The target was the Fe/S biogenesis protein NfuA from Buchnera aphidicola subsp. Cinara cedri.

Target sequence: MIKISKKAKKYIIKLLSKQELGTNIRIFVDSPGTMYAECGMAYCDMNDIDKKNDHKFSFDFFDVYIHKLMLPFLKDSIIDLVKNDLGTKITLKAPYAKILNKSKNFSQLQNSIKNFLTTQINPKLLLHGGSVALYDITDSGVVFLKFSGGCNGCSMIDITLKKGIEKKLIKNFPEISSVEDVTHHISGKHSYY

Starting minibinder sequence: GETIEIENIDRGIYRVLYRRDGREREFILALPSEEYDKLSEKEQFRVIYRFLMTLLREIRSFQ

Computed backbone of the complex, before any changes:
């Protein structure tokens, strides 16, 4: 499932040796199944382990914990140690992080949301030189939006406008639980790294 | 309110002190993408914040 190179294992052991005994590693995925999916790593202490939902991968000197819902996105992942002109860096390549396996049942909802953005939201955003598109929606009702254009120097106005769009979406679509802005995610290709 | 203090402790690895509603906790995050290194400081901060929020949704001990 998860592979860690010999060099990366040594580096991780060195980092963990500076921590309290029992400190391990968590791997998580931001925006899984989207073109903007990114993987992160964090130290994991014993209080952060969810025995019901976390899957444990054991290595000789440490464990890696991954929430079970993230396992499909981390399949065949490789953790490696790379040297470049900026120094030594731990890397994670996850070939399935951007692969979405969604049910067809969301296509009607997706089309309704796209139409709502096009007819009710985007005409107002054009007054500010911007637009918004539906990027994705999860089985749990999280909607991902990507904003284009607009005033980059007007962060308070941008925040207020984005919160207004979230409220309108939730009001008009009870299936929506929350709205996330993926505009500033790290851009990547399908099948990230 | 919410406050966030970030210290770069190694390449792509950050100590993050996060405080909300009178509770605070330190996290150590790694951003293991080479594309991340090419981002401006402002963009890097936004990514760190987003990764922290994603991590918080997965763990229960801070809630």
């Amino acid at each position: 499932m998860i592979k860690i190179s010999k060099k990366a294992k040594k580096y991780i052991i060195k980092l963990l040796s500076k921590q309290e005994l029992g400190t391990n590693i968590r791997i998580f995925v931001d925006s899984p199944g989207t073109m903007y999916a990114e993987c992160g790593m964090a130290y994991c202490d014993m209080n952060d382990i969810d025995k019901k939902n976390d899957h444990k991968f054991s290595f000789d000197f440490f464990d890696v914990y991954i929430h079970k819902l993230m396992l499909p996105f981390l399949k065949d992942s490789i953790i490696d140690l790379v040297k470049n002109d900026l120094g030594t860096k731990i890397t994670l390549k996850a070939p399935y992080a951007k692969i979405l396996n969604k049910s067809k049942n969301f296509s009607q909802l997706q089309n309704s949301i796209k139409n709502f953005l096009t007819t009710q939201i985007n005409p107002k955003l054009l007054l500010h030189g911007g637009s918004v598109a539906l990027y994705d929606i999860t089985d749990s009702g999280v909607v991902f939006l990507k904003f284009s254009g607009g005033c980059n120097g007007c962060s308070m106005i941008d925040i207020t406008l984005k919160k207004g769009i979230e409220k309108k979406l939730i009001k008009n679509f009870p299936e929506i639980s929350s709205v996330e802005d993926v505009t500033h995610h790290i851009s990547g290709k399908h099948s990230y790294y | 309110g919410e406050t966030i203090e970030i210290e770069n402790i190694d390449r792509g690895i950050y100590r993050v002190l996060y405080r909300r509603d009178g509770r605070e906790r330190e996290f150590i995050l790694a951003l293991p993408s080479e594309e991340y290194d090419k981002l401006s400081e402002k963009e890097q901060f936004r990514v760190i914040y987003r990764f922290l929020m994603t991590l918080l949704r997965e763990i229960r001990s801070f809630q």

All structures and binding effects described here, however plausible, were computed rather than measured.

The first variant was G12S/A30I/F45K. In the starting binder, loop residue G12 grazed target K89, strand residue A30 lay against target M41 and shared a backbone hydrogen bond with it, and helix residue F45 had no lasting contact. The modelled interaction got stronger, and this variant became the reference for subsequent swaps. S12 hydrogen-bonded to target K89, while I30 kept the backbone pairing and also reached target I90. Added hydrogen bonding and hydrophobic packing may both have contributed.

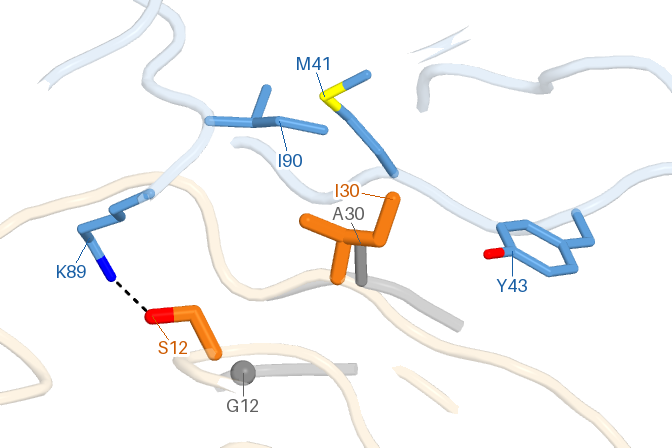
A30I and G12S (old side chains gray, new ones orange) with target M41, Y43, K89 and I90 (blue). Dashes in these pictures mark polar contacts in a single prediction; the text follows the consensus of the predictions, so the two can differ.

R25F/P32M replaced a strand arginine salt-bridged to target D45 and D48, and a loop proline nestled against target C39, G40, M41, T91 and L92. Computed binding went down. The binder shifted, F25 found no stable partner, and M32 kept the packing but lost a backbone hydrogen bond to target L92. Either loss of polar contacts could explain the decline.

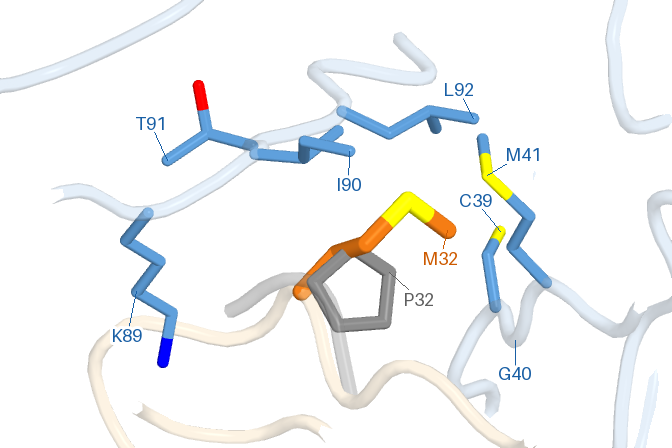
P32M with target C39, G40, M41, T91 and L92.

In S12E/L29M/Q63Y, the outgoing serine had bonded to target K89, strand residue L29 had rested on target A42, and terminal Q63 had been free. The variant ranked lower. E12 hydrogen-bonded to target Y11 and I90, M29 moved to target F28, and Y63 engaged target N47 and D48. Binder D10 and L31 lost hydrogen bonds, but these mixed changes gave no clear explanation.

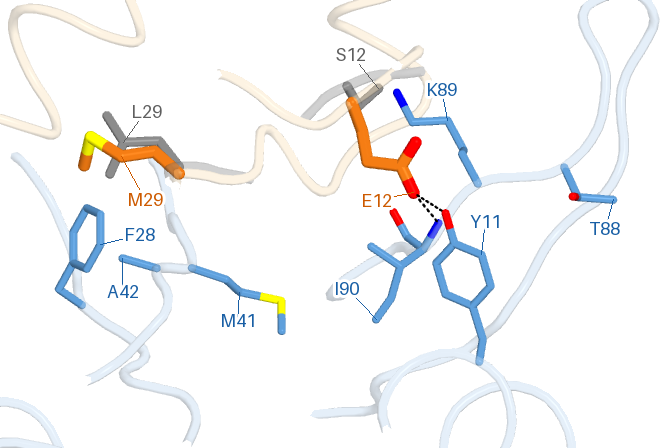
S12E and L29M with target Y11, F28, A42, K89 and I90.

I4V/I30E altered two strand residues: I4, which had no regular partner, and I30, which touched target M41 and I90. It underperformed severely in silico, and no reliable bound arrangement emerged. A carboxylate among hydrophobic side chains probably disrupted the strand pairing, although the two swaps were not separated.

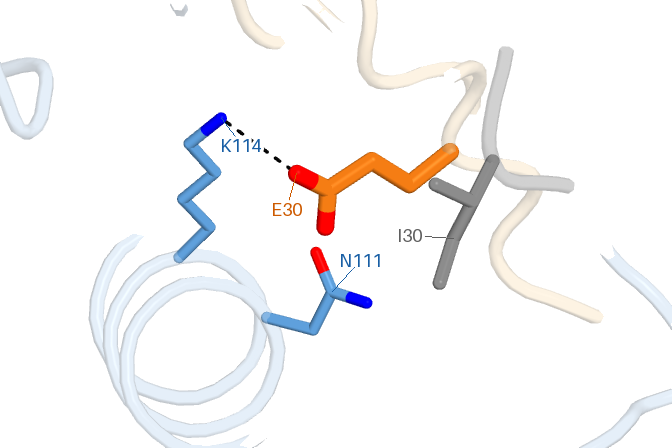
I30E, with the reference binder overlaid on the variant's pose and target N111 and K114 drawn.

S12G/L29I/E58L changed the residues contacting target K89 and A42, along with a helix glutamate salt-bridged to target R26. Together the swaps were predicted to be harmless, and the reference was kept. G12 and I29 made only glancing contacts, while L58 settled against target F28, H67 and M70, perhaps compensating for the salt bridge with nonpolar packing.

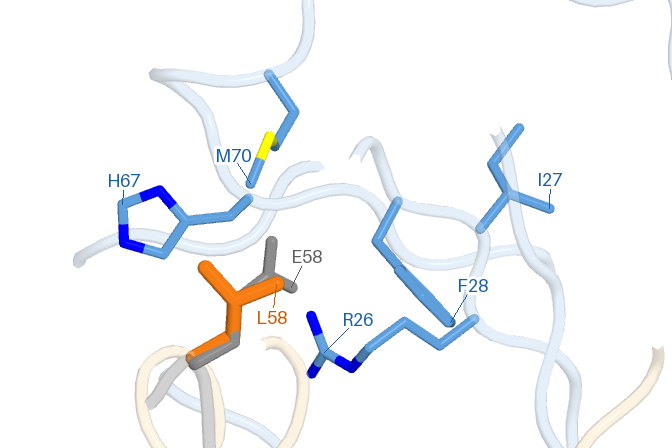
E58L with target R26, F28, H67 and M70.

L29I/T54V/E58L repeated two of those swaps and replaced helix residue T54, which touched target F28 and hydrogen-bonded to target D30. Computed binding hardly moved. L58 again met target H67 and M70. V54, similar in shape to threonine, kept both neighbours without the hydrogen bond, suggesting that the hydroxyl was dispensable.

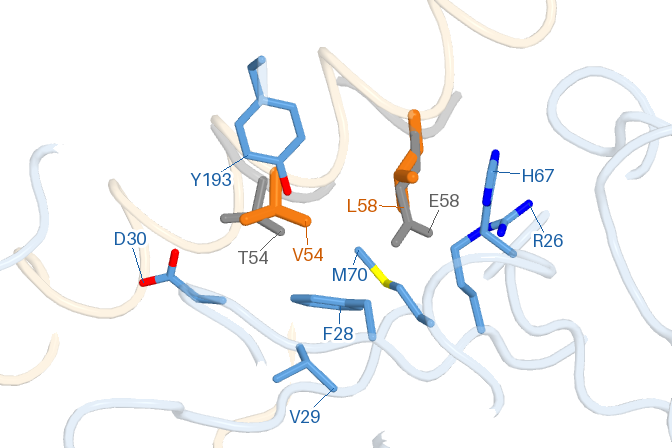
T54V and E58L with target R26, F28, D30, H67 and M70.

S33D/F51V/T54Y changed that threonine again, with loop residue S33, whose backbone bonded to target K89, and helix residue F51, which covered target F28, D30, E38, C39 and G40. The modelled interaction got weaker. In a shifted pose, D33 lay near the like-charged target E38, V51 retained only target F28, and Y54 lay on target F28, V29 and D30. Repulsion, reduced packing and the bulk of tyrosine were all possible causes.

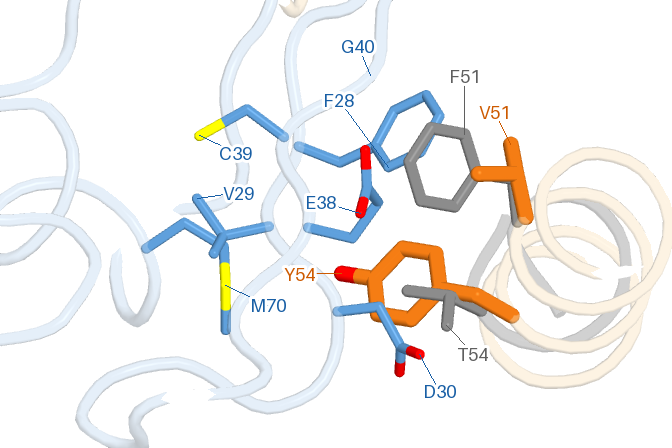
T54Y and F51V with target F28, V29, D30, E38, C39 and G40.

I28D/E43F/K45I involved a strand isoleucine that met target Y43 through both backbone pairing and packing, plus two helix residues without persistent contacts. The combination was predicted to be harmful. D28 preserved the pairing, and F43 and I45 remained unengaged. Aspartate probably suited the aromatic neighbour poorly, though hydrophobic groups left outside the interface may also have mattered.

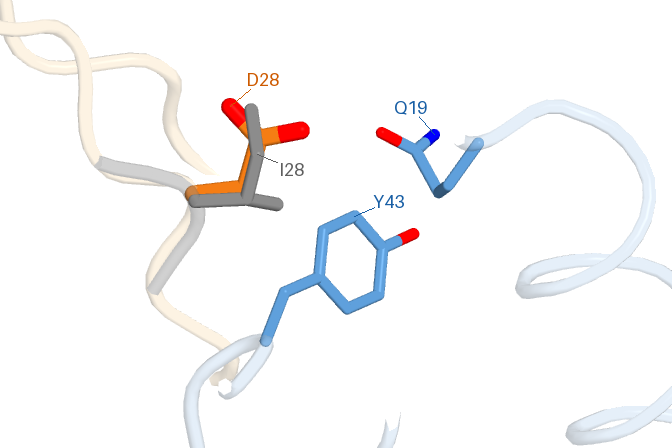
I28D with target Q19 and Y43.

In I4V/D10E/L29I, all three sites lay on binder strands: I4 had been unengaged, D10 had hydrogen-bonded to target Y11, and L29 had touched target A42. This variant ranked slightly higher and became the reference. E10 formed a salt bridge with target K18, possibly through its longer reach, and binder R50 gained one with target E38. V4 and I29 made little or no contact. The tolerance of V4 here pointed to I30E as the cause of the earlier severe drop.

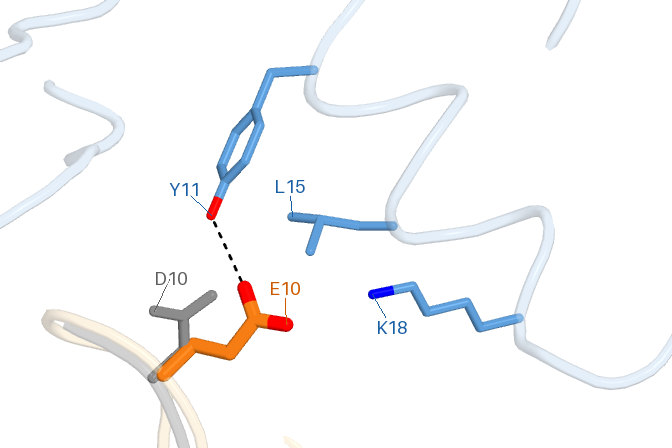
D10E with target Y11, L15 and K18.

R11L/S12Y/I28Y replaced a loop arginine that contacted target N84, L86, G87 and K89, the adjacent serine, and the isoleucine on target Y43. The ranking was essentially unchanged. L11 and Y12 still lay against target K89, without their predecessors' hydrogen bonds, while Y28 kept the strand pairing and added target Q19. These sites appeared to accept large uncharged side chains.

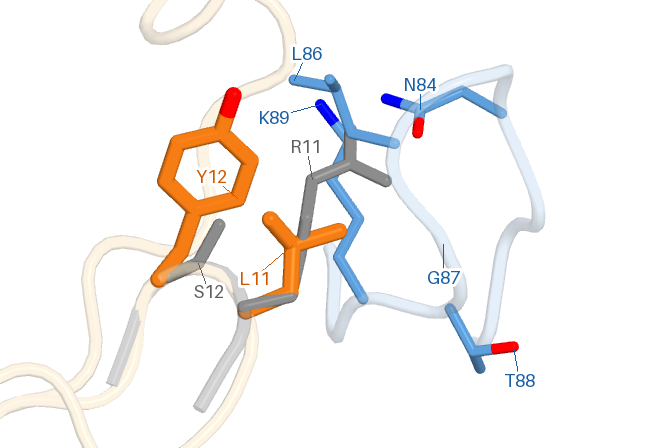
R11L and S12Y with target N84, L86, G87 and K89.

L31A/T54V shortened a strand leucine that only brushed target K89 and I90, and replaced the threonine resting on target F28. Computed binding went up slightly, making this the new reference. The pose adjusted, the A31 backbone hydrogen-bonded to target K89, and V54 contacted target F28 and D30. Alanine may have let the strand approach more closely, and valine may have suited the aromatic ring, but neither effect was isolated.

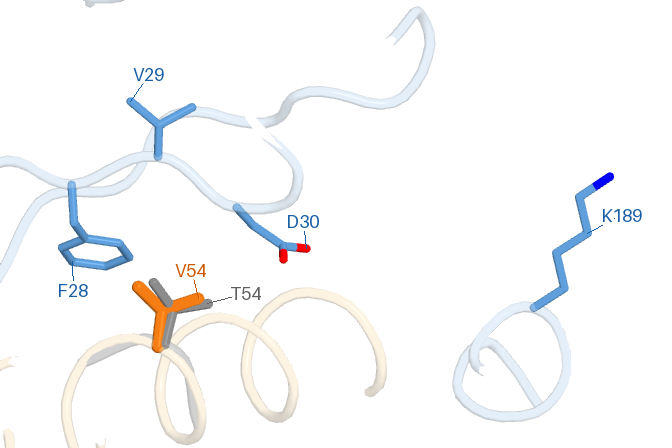
T54V with target F28, V29 and D30.

E10G/F51L/V54T changed a glutamate that by now only skimmed target Y11, and two helix residues lying over target F28 and D30. It performed on a par with the reference in silico. The binder repositioned, L51 held target F28, E38 and G40, and T54 bonded to target D30 again. G10 had no lasting contact, suggesting that glutamate was not essential there.

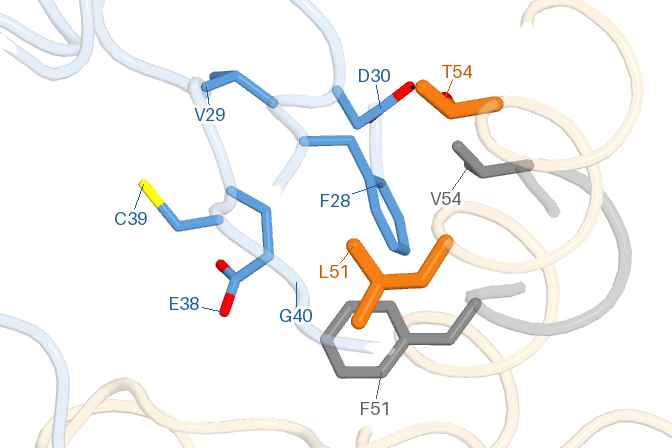
F51L and V54T with target F28, D30, E38 and G40.

D21N/F51H/R60K altered an unengaged loop aspartate, the same phenylalanine, and a loop arginine salt-bridged to target D50. The modelled interaction stayed about as strong. N21 remained free, and K60 touched target D50 without the bridge. H51 spanned target F28 and G40, as leucine had and valine had not, so that reach may have mattered more than aromaticity.

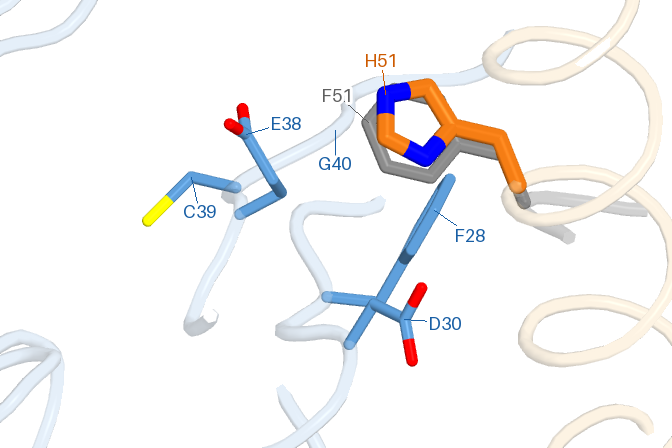
F51H with target F28, D30, E38, C39 and G40.

E10G/R25K removed the glutamate near target Y11 and exchanged the arginine bridging target D45 and D48. The pair was predicted to be harmless. G10 again lacked a partner, but K25 kept both salt bridges, unlike the earlier phenylalanine. Positive charge seemed to be what this acidic patch required.

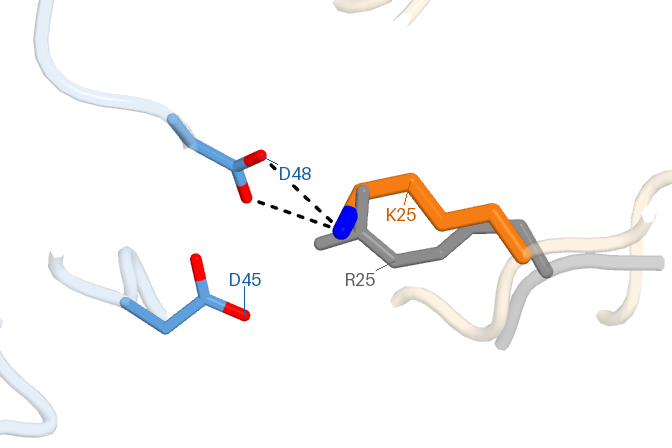
R25K with target D45 and D48.

E58L/R60K replaced the binder's salt-bridge partners for target R26 and D50. Computed binding remained level. L58 lay against target H67 and M70, while K60 kept its bridge and hydrogen-bonded to target H184. Packing again appeared able to substitute for charge at binder position 58.

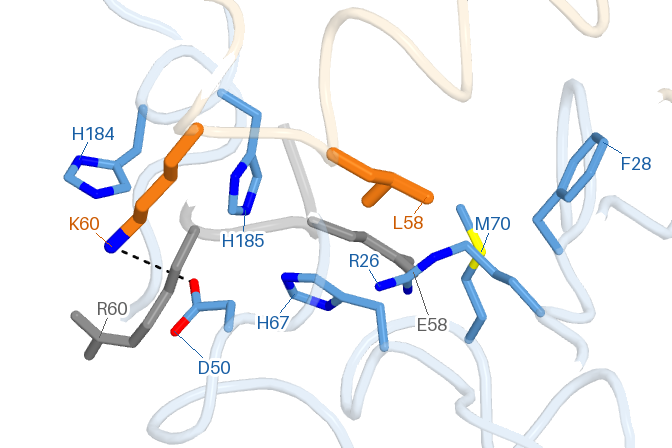
E58L and R60K with target R26, D50, H67, M70 and H184.

S12G/I59M/R60K changed three loop residues that had contacted target K89, D48 and D50, respectively. It ranked alongside the reference. M59 extended to target R26 and C44, and K60 paired with the backbone of target D48. These gains may have balanced the loss of the serine's hydrogen bond and of the salt bridges to target D45 and D50.

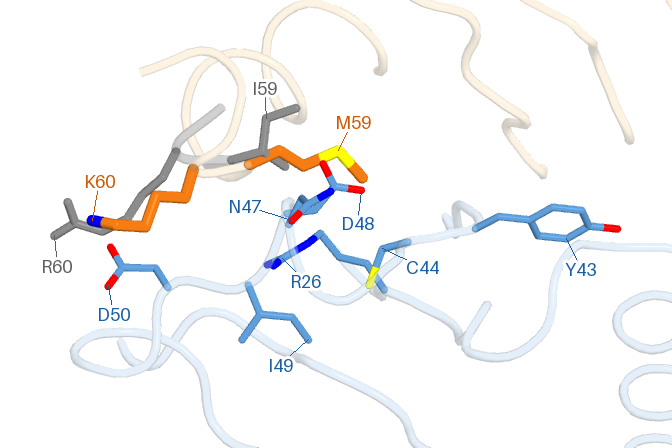
R60K and I59M with target R26, C44, D48, I49 and D50.

I30L/P32Q/D37Y replaced the isoleucine paired with target M41, the proline paired with target L92, and a helix aspartate salt-bridged to target K89. Predicted binding changed little. In a shifted pose, L30 touched target M41, A42 and Y43, and Y37 leaned on target K89. Q32 lost the proline's packing but, unlike the earlier methionine, kept the backbone hydrogen bond, which may therefore have been the more important contact.

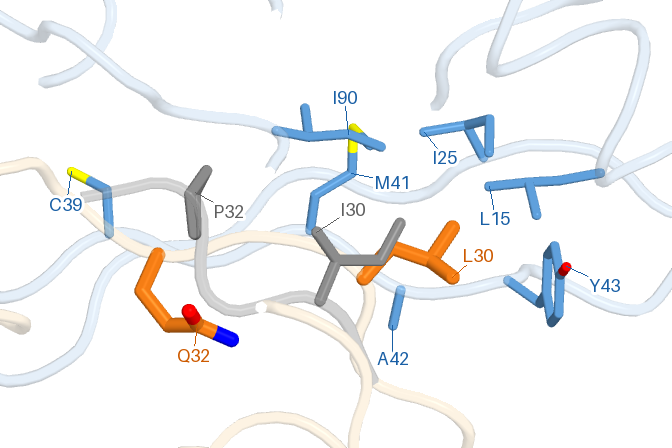
P32Q and I30L with target C39, M41, A42 and Y43.

The best design overall was the reference established by L31A/T54V. It carried I4V/D10E/G12S/L29I/A30I/L31A/F45K/T54V, ranked far higher than the starting binder, and had a confidently predicted interface.

Final sequence: GETVEIENIERSIYRVLYRRDGREREFIIIAPSEEYDKLSEKEQKRVIYRFLMVLLREIRSFQ

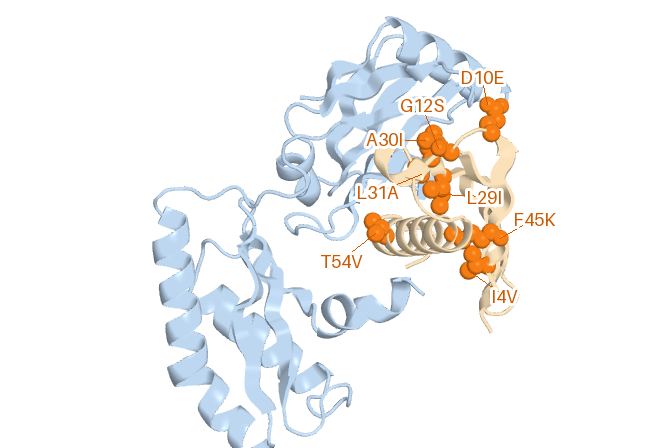
The final complex, with the target pale blue, the binder pale orange, and side chains that differ from the start as orange spheres.

Because swaps always came in groups, preferences at single positions remained inferences. The predictions favored a binder whose positions 28, 30 and 32 made backbone hydrogen bonds with target Y43, M41 and L92, using isoleucine or tyrosine at 28, isoleucine or leucine at 30, and proline or glutamine at 32, with a small residue at 31. They also favored a helix covering target F28 through binder positions 51, 54 and 55: phenylalanine, leucine or histidine at 51 to reach target G40, compact valine or threonine at 54, and the unvaried leucine at 55. Arginine or lysine at binder position 25 complemented target D45 and D48, while binder positions 10 to 12 and 58 to 60 were more permissive. The features to avoid, each seen in a lower-ranked variant, were an acidic residue at binder position 28, 33 or especially 30, loss of the charge at 25 or the backbone bond at 32, and a short side chain at 51 combined with a bulky one at 54.